The binder covers a largely helical face of a phage tail assembly chaperone from Enterobacterales, along with a neighbouring loop. The helices offer aliphatic, aromatic and small polar side chains, while the loop carries charged ones.

Target sequence: MAKFTLNPNPIFKADVKIRVAGKSEPEVVTFTFKHLPMSKLDELKNEPVNKFFTQIIADWAIEEPYNEDNLKLLFDNYPSAAVAITTTYYNELLGNREKN

Starting binder, an antibody Fv: VH: EVQLLESGGGLVQPGGSLRLSCAASGFTSIITLLSWVRQAPGKGLEWVSTIDWLIGYSYDAESVKGRFTISRDNSKNTLYLQMNSLRAEDTAVYYCAKGKIIDDDDDDDDVDLPWGQGTLVTVSS VL: QSALTQPRSVSGSPGQSVTISCTGTRSNIGGTYSVSWYQQHPGKAPKVIIYDVSKRPSGVPDRFSGSKSGNTASLTISGLQAEDEADYYCSASDNMVTLFGGGTKVTVL

In silico complex, binder last:
Amino acid sequence: MAKFTLNPNPIFKADVKIRVAGKSEPEVVTFTFKHLPMSKLDELKNEPVNKFFTQIIADWAIEEPYNEDNLKLLFDNYPSAAVAITTTYYNELLGNREKN
Amino acid sequence: EVQLLESGGGLVQPGGSLRLSCAASGFTSIITLLSWVRQAPGKGLEWVSTIDWLIGYSYDAESVKGRFTISRDNSKNTLYLQMNSLRAEDTAVYYCAKGKIIDDDDDDDDVDLPWGQGTLVTVSS
Amino acid sequence: QSALTQPRSVSGSPGQSVTISCTGTRSNIGGTYSVSWYQQHPGKAPKVIIYDVSKRPSGVPDRFSGSKSGNTASLTISGLQAEDEADYYCSASDNMVTLFGGGTKVTVL
């Protein structure tokens, strides 16, 4: 199987750790993310914050459907979820992928 | 080294407004958090607001929510705190401080967690 | 009331050890929150001396150490020196939200 191409898979999954009050460990929630080029991500930094998240997220493994209203509810109920999602996303893009 | 310098404090009447600035320099990573923390005279530290430096997502303490707005301008390396509807209990020294995003990658290159020197805000009639 | 509980004061003689407690709940210190400790001399800005429970920033002497057990974090100052006389604050943070203790005055006898 090919290990590397110039055209990456358009989506990837990663686990996001979200803190829940009263628990000693974070909950692990799988997100499906869009693989955006760094040039596009740089443009998104100047846009409203909600646009950044709707551009990088394709789906999630939460029982409620993924949509903009439920994303706002996630952030309202779990204030640190936004940082966790952003950090996970950038770590996947910048980071620690295995090389052959 | 990261350095932080606050400005914009002063004397203001109740109901007035002020805008604080925090000039930042020397960042090596754009994945970081900046905060405002205040200390009333003779009292302890109170967290006010935090912003994700990279994308500008922010969260405010309940005591200031709706009245204070944290923001940043990455092109000017500056953190702001817009304070509206000021009350006497907002009287404090306001510090900006750099945090570290908590994860399990612990290479310790970013051990620099500076606080600024603070700027005094006095709200009095 | 502060969200985290610290003793109002502790004291020790030069060369001794003192320990400052910082008690929260299962939702913060007992959970996933990162614990930090700050030293503040009179009229000065706070300085981070411990972050992420037990780590020291560069330039902080190794006689400062941090730990946690259950819902309580601890700062220990060994080999107490006159310049250690200051106010000490703990905090617990989940990145966006930060809780502070009420502060502890350390007196060197």
């Amino acid at each position: 199987m090919a290990k590397f191409t110039l055209n990456p898979n358009p989506i990837f999954k990663a686990d996001v750790k979200i803190r829940v009050a009263g628990k000693s460990e974070p909950e692990v929630v799988t997100f499906t993310f869009k693989h955006l080029p760094m040039s596009k991500l740089d443009e998104l930094k100047n846009e409203p914050v909600n646009k950044f998240f709707t551009q990088i997220i394709a789906d999630w493994a939460i029982e409620e459907p993924y949509n903009e209203d439920n994303l706002k509810l996630l952030f309202d109920n779990y204030p640190s979820a936004a940082v966790a999602i952003t950090t996970t996303y950038y770590n996947e893009l910048l980071g620690n992928r295995e090389k052959n | 080294e990261v350095q932080l310098l606050e400005s914009g404090g002063g004397l203001v009447q109740p109901g007035g407004s002020l805008r604080l600035s925090c000039a930042a320099s020397g960042f090596t990573s754009i994945i970081t958090l900046l905060s405002w923390v205040r200390q009333a005279p003779g009292k302890g530290l109170e967290w006010v607001s935090t912003i994700d430096w990279l994308i500008g997502y922010s969260y405010d303490a309940e005591s200031v929510k709706g009245r204070f707005t944290i923001s940043r301008d990455n092109s000017k390396n500056t953190l702001y705190l817009q304070m509206n509807s000021l009350r006497a209990e907002d009287t404090a020294v306001y510090y900006c401080a750099k945090g570290k995003i908590i994860d399990d990658d612990d290479d310790d290159d970013d051990v620099d967690l500076p606080w600024g020197q603070g700027t005094l805000v006095t709200v009095s009639s | 009331q502060s969200a985290l509980t610290q003793p109002r004061s502790v004291s020790g003689s030069p060369g001794q050890s003192v320990t400052i407690s910082c008690t929260g709940t299962r939702s913060n210190i007992g959970g996933t929150y990162s614990v930090s400790w700050y030293q503040q001399h009179p009229g000065k800005a706070p300085k981070v001396i411990i972050y992420d429970v037990s780590k020291r920033p560069s330039g902080v002497p190794d006689r400062f150490s941090g730990s946690k057990s259950g819902n309580t974090a601890s700062l220990t100052i060994s080999g107490l020196q006159a310049e250690d006389e200051a106010d000490y604050y703990c905090s617990a943070s989940d990145n966006m939200v930060t809780l502070f203790g009420g502060g502890t005055k350390v007196t060197v006898l």

Every structure and binding outcome here comes from prediction, and none from measurement. Numbering runs sequentially along each chain. Binder residues are marked VH or VL, and unmarked residues are the target's. Each round modifies the running best, initially the starting design.

## Round 1

What effect does VH D52E + VH G56R have on affinity?

The prediction shows no discernible effect. VH Glu52 rests against Val83, which the aspartate only grazes, and VH Arg56 reaches Asn46 and hydrogen-bonds to the Glu47 backbone. The added contacts bring no evident benefit, and the starting design stays.

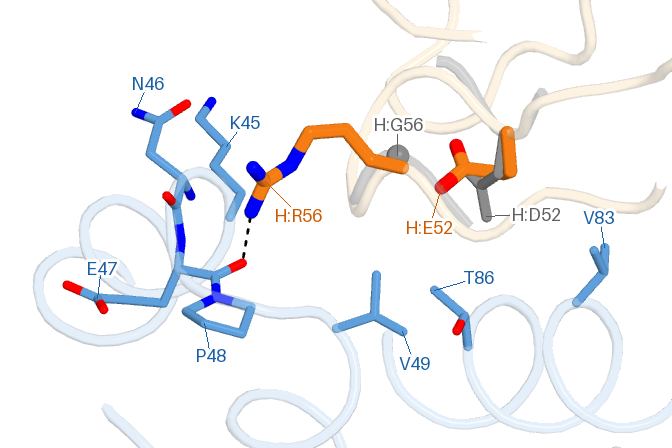
VH G56R and VH D52E are shown with old side chains in gray, new ones in orange and target residues, including Asn46, Glu47 and Val83, in blue. Only one of the repeated predictions is pictured each time, with dashes for its possible hydrogen bonds; the text follows the consensus of the predictions, so the two can differ.

## Round 2

Does VH Y59A + VH D104T reduce binding?

Yes, predicted binding falls. In the running best, VH Tyr59 lies against Pro79, while VH Asp104 only brushes Lys17. The variant cannot be placed reliably, so loss of the ring against the proline is only a possible explanation.

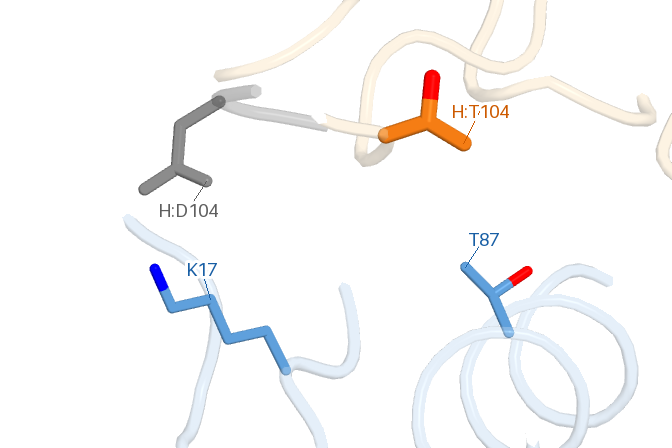
VH D104T is laid onto the earlier design's pose, with Lys17 and Thr87.

## Round 3

How does binding shift, if at all, with VH D52Y + VL G30A?

It shifts far downward in the prediction. VH Asp52 originally skims Val83 and Thr86, and VL Gly30 skims Ser24. No dependable pose emerges afterward. Tyrosine may crowd the helix, or alanine may restrict the binder's loop.

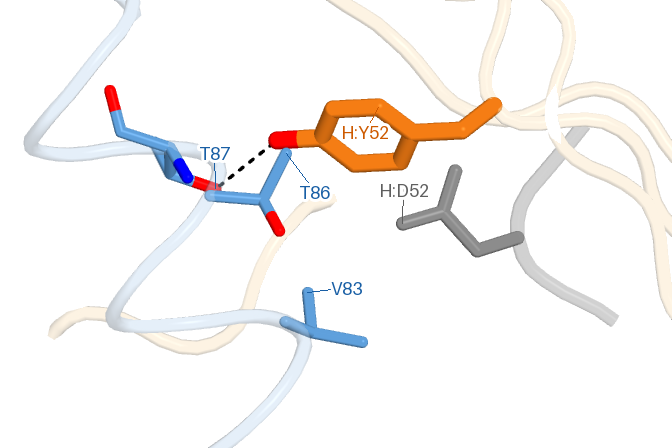
VH D52Y is shown with Val83, Thr86 and Thr87.

## Round 4

Is binding preserved with VL G31R + VL Y33H?

No, it is predicted to drop sharply, and the variant's placement is uncertain. VL Tyr33 originally leans on Arg19, and VL Gly31 lies near Lys23 and Ser24. Histidine offers a smaller ring, and arginine may be unwelcome beside this already positive loop.

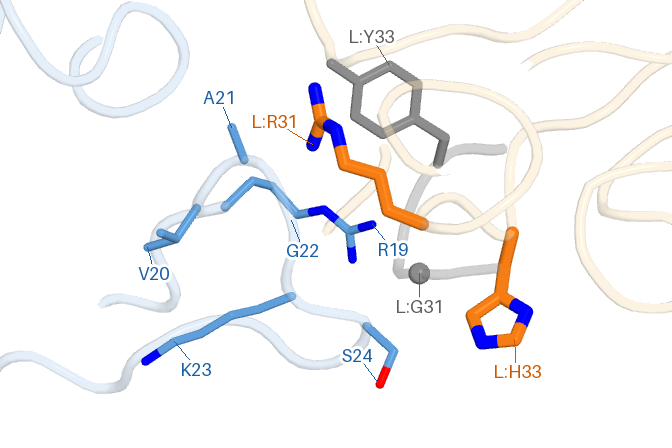
VL G31R and VL Y33H appear with the target from Arg19 to Ser24.

## Round 5

What does VL Y33D + VL M96I do to affinity?

Computed affinity decreases greatly. The replacements remove the ring on Arg19 and reshape the side chain on Ser80 and Val83. Aspartate could in principle pair with arginine, but there is no trustworthy pose to show this or to separate the effects.

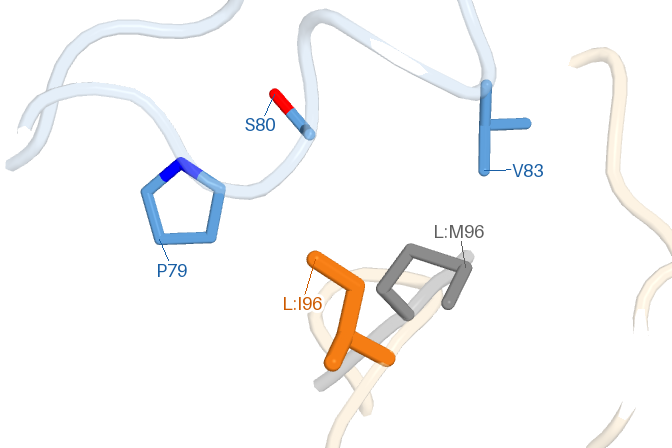
VL M96I is shown with Pro79, Ser80 and Val83.

## Round 6

Does VH D52N + VL G31N weaken binding?

Yes, predicted binding is far weaker, with no settled pose. Both original residues touch the target only lightly, so their contacts explain little. VL Gly31 may allow a loop shape or close approach that larger residues hinder.

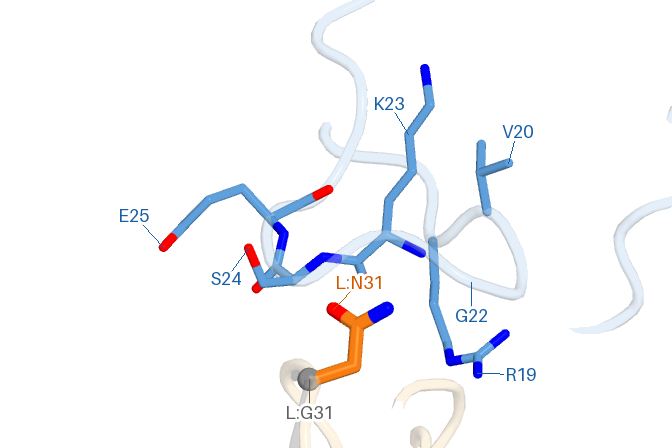
VL G31N is laid onto the earlier design's pose, with Arg19, Lys23 and Ser24.

## Round 7

Which way, if any, does VH L54E + VH G56F move binding?

Modelled binding moves steeply downward. VH Leu54 originally sits on Tyr90, and VH Gly56 just reaches Val49. The variant has no reliable placement, but a charge beside the aromatic ring or new bulk in the binder's loop could each be costly.

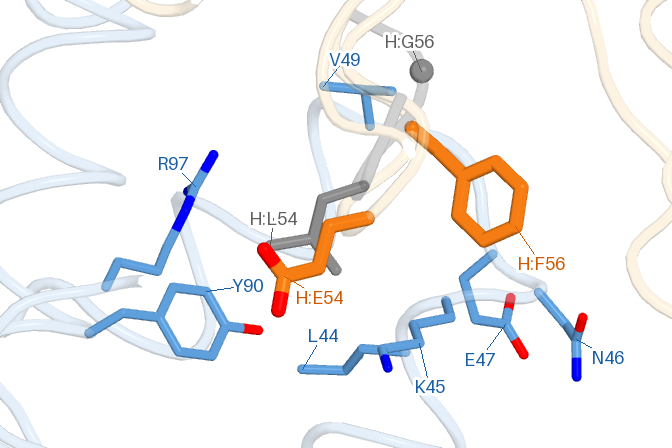
VH L54E and VH G56F appear with Lys45, Val49 and Tyr90.

## Round 8

Does the VH I101V + VL T32G variant keep its binding?

Predicted binding is preserved and improved, making this the running best. VH Val101 retains the isoleucine's contact with Val83 and adds Thr87. VL Gly32 trades the threonine's packing against Glu25 for a backbone hydrogen bond to Arg19.

Elsewhere, VL Asp94 gains a salt bridge to Arg19 and loses a hydrogen bond to Ser80, VH Ile30 meets Tyr90, and VH Arg72 bonds to the Lys45 backbone. Smaller side chains may let the Fv settle differently.

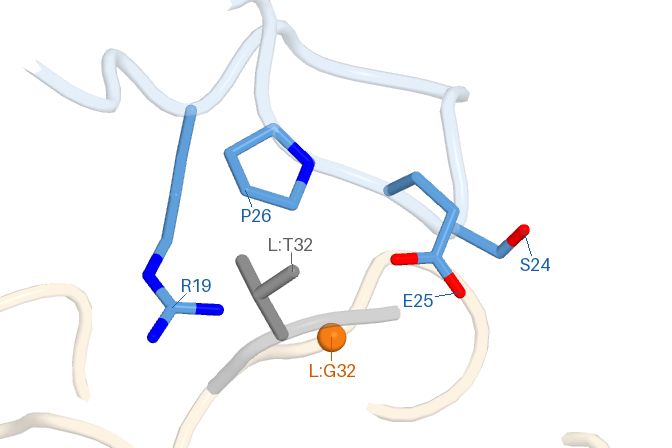
VL T32G is shown with Arg19, Ser24 and Glu25.

## Round 9

How does VH D52L + VL N95D affect affinity?

Predicted affinity increases greatly, and both replacements are carried forward. VH Leu52 packs against Val83 and Thr86, which the aspartate hardly reaches, while VL Asp95 keeps the asparagine's contact with Val83. VH Ile102 also meets Arg19, though some other contacts lapse. Leucine plausibly suits this mostly nonpolar patch better than a carboxylate, but its contribution is not isolated.

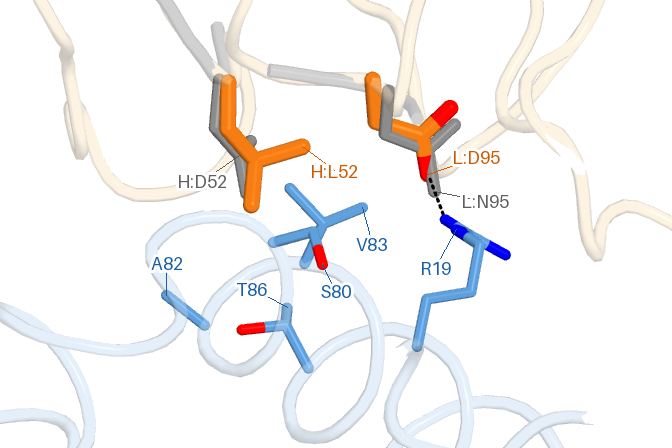
VH D52L and VL N95D appear with Ser80, Val83 and Thr86.

## Round 10

Does VH I31T + VH L54R lower binding?

Yes, it lowers modelled binding. VH Arg54 keeps the leucine's contact with Tyr90, hydrogen-bonds to it and forms a salt bridge with Asp42, but also sits near the positive Lys45. VH Thr31 grazes Thr87 and loses the isoleucine's faint touch on Thr86. Repulsion or lost nonpolar surface may outweigh the new bonds.

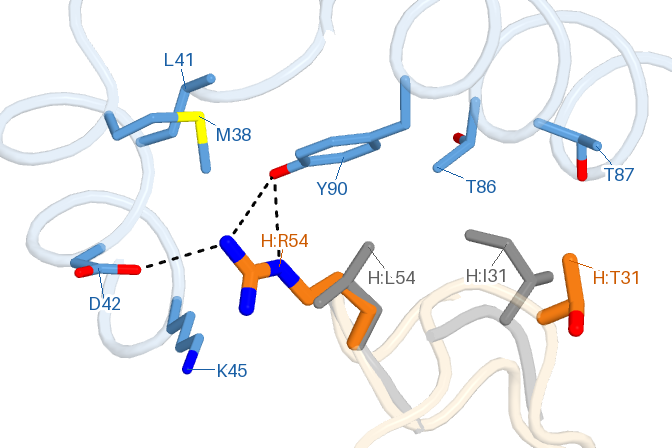
VH L54R and VH I31T are shown with Asp42, Lys45, Thr87 and Tyr90.

## Round 11

Is there any shift in binding with VH T32V + VH V101I?

Essentially none is predicted, and the running best stands. VH position 32 makes no lasting target contact either way, and both valine and isoleucine at VH 101 rest on Val83. This hints that VL T32G matters more in round 8, though the background differs.

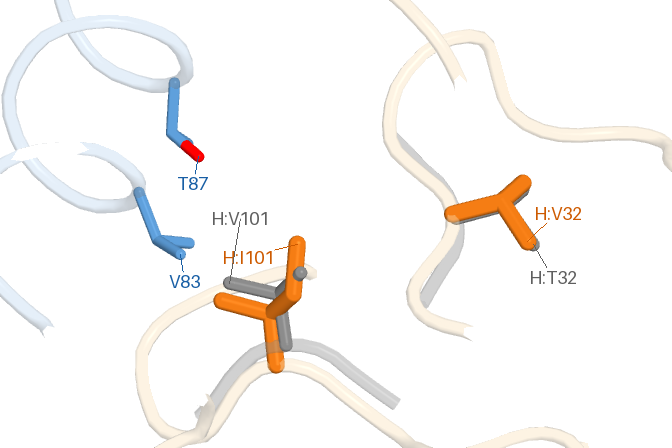
VH V101I and VH T32V appear with Val83 and Thr87.

## Round 12

Is binding maintained with VH K100P + VL M96I?

It is maintained and improved in the prediction, giving a new running best. VL Ile96 covers Pro79, Ser80 and Val83 as methionine does, and neither residue at VH 100 steadily touches the target. VH Ile31 gains Thr86 and VH Leu33 gains Val83, while VH Val101 leaves Val83.

Proline may act through loop shape, or isoleucine through a snugger fit. Since VL M96I is tolerated here, VL Y33D becomes the likelier cause of the drop in round 5.

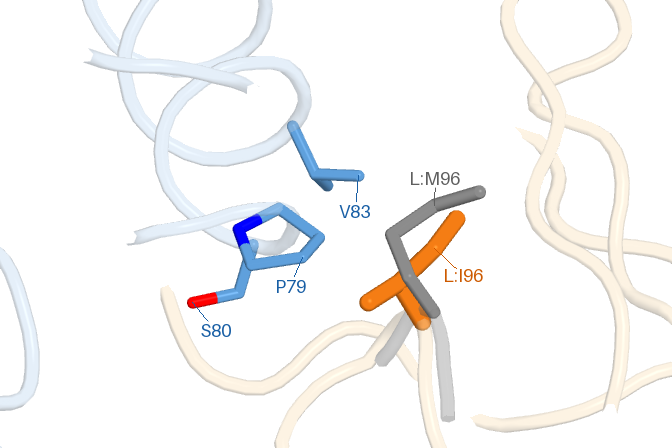
VL M96I is shown with Pro79, Ser80 and Val83.

## Round 13

What happens to affinity with VH T32V + VL V53D?

Computed affinity shows no discernible change, and the pair is not kept. Neither position holds a steady contact with the target before or after. VL Ser27 loses its hydrogen bond to the Gly22 backbone at no apparent cost.

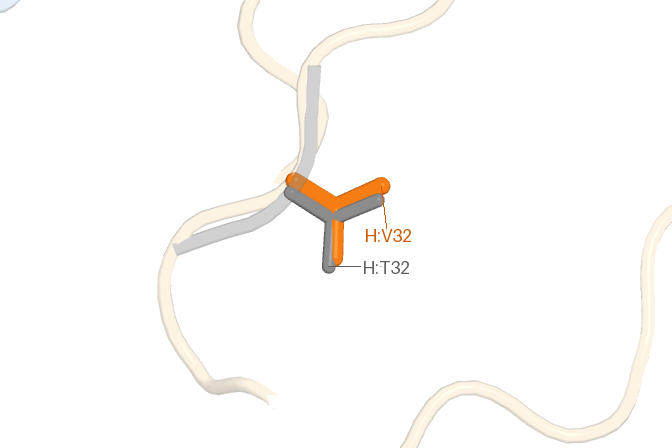
VH T32V is shown with no target residue close enough to draw.

## Round 14

Does VH L54M + VL D94W diminish binding?

Yes, predicted binding drops greatly. VH Met54 stays on Tyr90 and adds Lys45. Where VL Asp94 lies against Ser80, the tryptophan leans on Arg19 and bonds to Ser80 through its backbone. Meanwhile VL Ile96 loses Ser80, VL Arg26 stops packing against Gly22, and VH Leu33 loses Val83. The bulky indole may displace its neighbours, though methionine could share the blame.

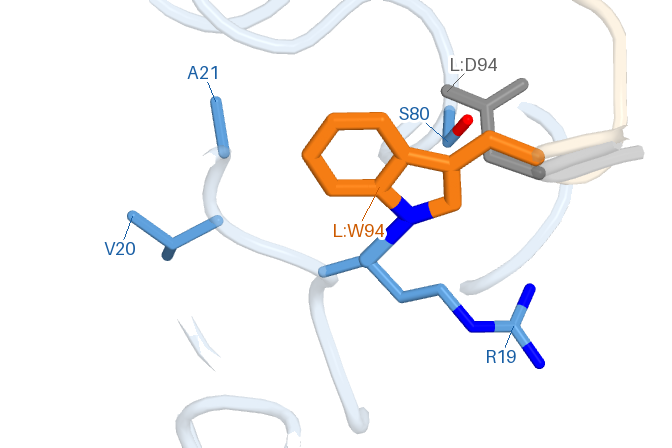
VL D94W appears with Arg19, Val20, Ala21 and Ser80.

## Round 15

Can you say how binding shifts, if at all, with VH I31L + VH Y59M?

The predicted shift is downward. VH Leu31 touches Thr87 and Tyr90 where isoleucine touches Thr86 and Thr87, and VH Met59 keeps the tyrosine's contact with Pro79. VH gains other helix contacts, but VL loses contacts with Arg19, Gly22 and Val83. The new shapes may favor one chain at the other's expense.

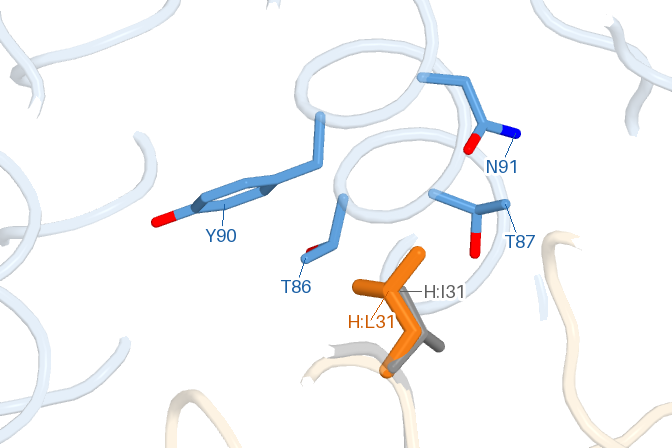
VH I31L is shown with Thr86, Thr87 and Tyr90.

## Round 16

Is binding retained with VH L52V + VH I102N?

No, it is expected to be much reduced. VH Val52 scarcely reaches Val83, whereas leucine covers both Val83 and Thr86. VH Ile31 and VH Leu33 also lose contacts with that patch. Valine is plausibly too short, although VH position 102, with no steady contact in either design, could act indirectly.

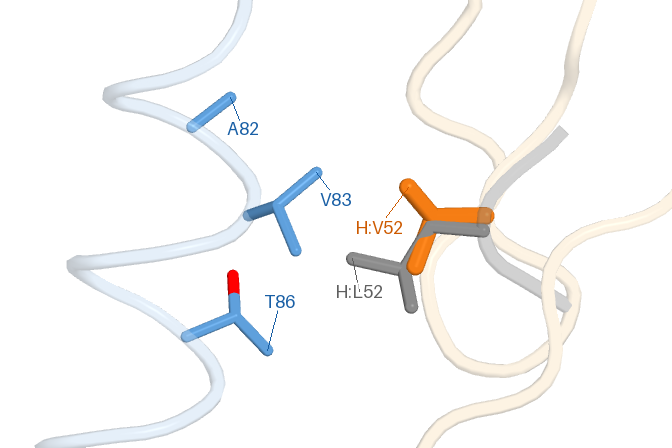
VH L52V appears with Ala82, Val83 and Thr86.

## Round 17

What is the effect of VH I31S + VH G56H on affinity?

Modelled affinity decreases sharply. VH Ser31 only brushes Thr87, giving up the isoleucine's packing on Thr86 and Thr87. VH His56, like the glycine, makes only glancing contact. Despite new hydrogen bonds elsewhere, VL Tyr33 leaves Arg19 and VH Leu33 leaves Val83, so lost packing is a reasonable explanation.

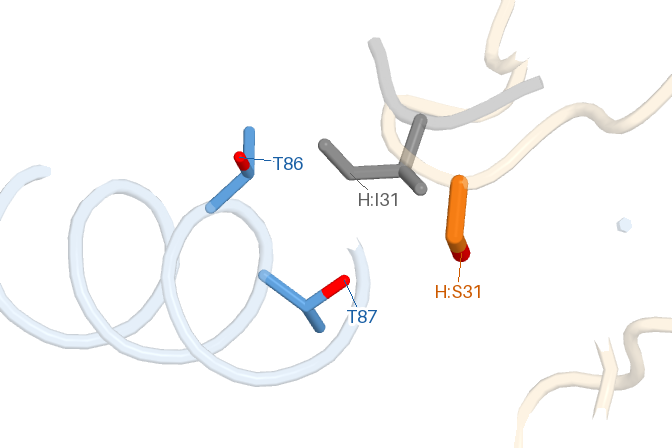
VH I31S is shown with Thr86 and Thr87.

## Which design comes out best?

The round 12 design does, with predicted binding far better than at the start. It carries VH D52L + K100P + I101V and VL T32G + N95D + M96I.

Final sequence: VH: EVQLLESGGGLVQPGGSLRLSCAASGFTSIITLLSWVRQAPGKGLEWVSTILWLIGYSYDAESVKGRFTISRDNSKNTLYLQMNSLRAEDTAVYYCAKGPVIDDDDDDDDVDLPWGQGTLVTVSS VL: QSALTQPRSVSGSPGQSVTISCTGTRSNIGGGYSVSWYQQHPGKAPKVIIYDVSKRPSGVPDRFSGSKSGNTASLTISGLQAEDEADYYCSASDDIVTLFGGGTKVTVL

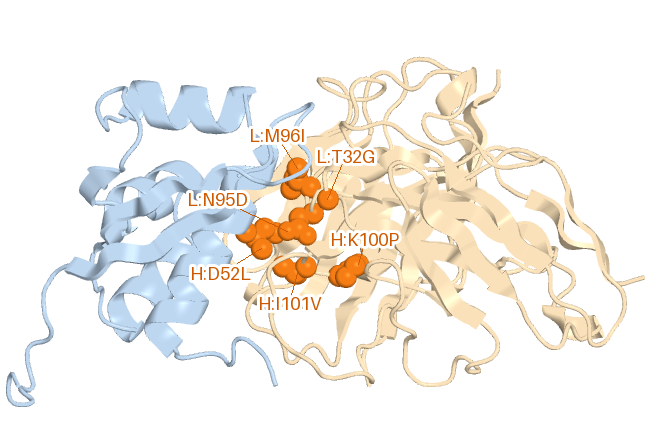
The final complex has the target in pale blue, the binder in pale orange and the side chains that differ from the start as orange spheres.

## What does this target want from a binder?

The predictions favor well-fitted nonpolar side chains across the helices. In the confidently modelled final interface, VH Leu52, VH Ile31 and VH Leu33 together cover Val83, Thr86 and Thr87. VH Ile30 and VH Leu54 meet Tyr90, VH Ile55 meets Phe52 and Phe53, and the rings of VH Tyr57 and VH Tyr59 cover Val49, Ala82 and Pro79. VL Ile96 spans Pro79, Ser80 and Val83, beside the compact VL Asp94 and VL Asp95.

At the target's loop, they favor tyrosine at VL 33 against Arg19 and glycines at VL 31 and 32, with VL Arg26 and VL Ser27 hydrogen-bonding to the Gly22 backbone.

They disfavor variants with a much bulkier or shorter side chain than leucine at VH 52, a charge or methionine at VH 54, or a ring at VH 56 or VL 94. The same goes for those replacing VH Ile31, VH Tyr59, VL Gly31 or VL Tyr33. Because the replacements come in pairs, each single-position preference is an inference. Overall, the predictions favor keeping close packing on the helices and the loop together over adding polar bonds at its expense.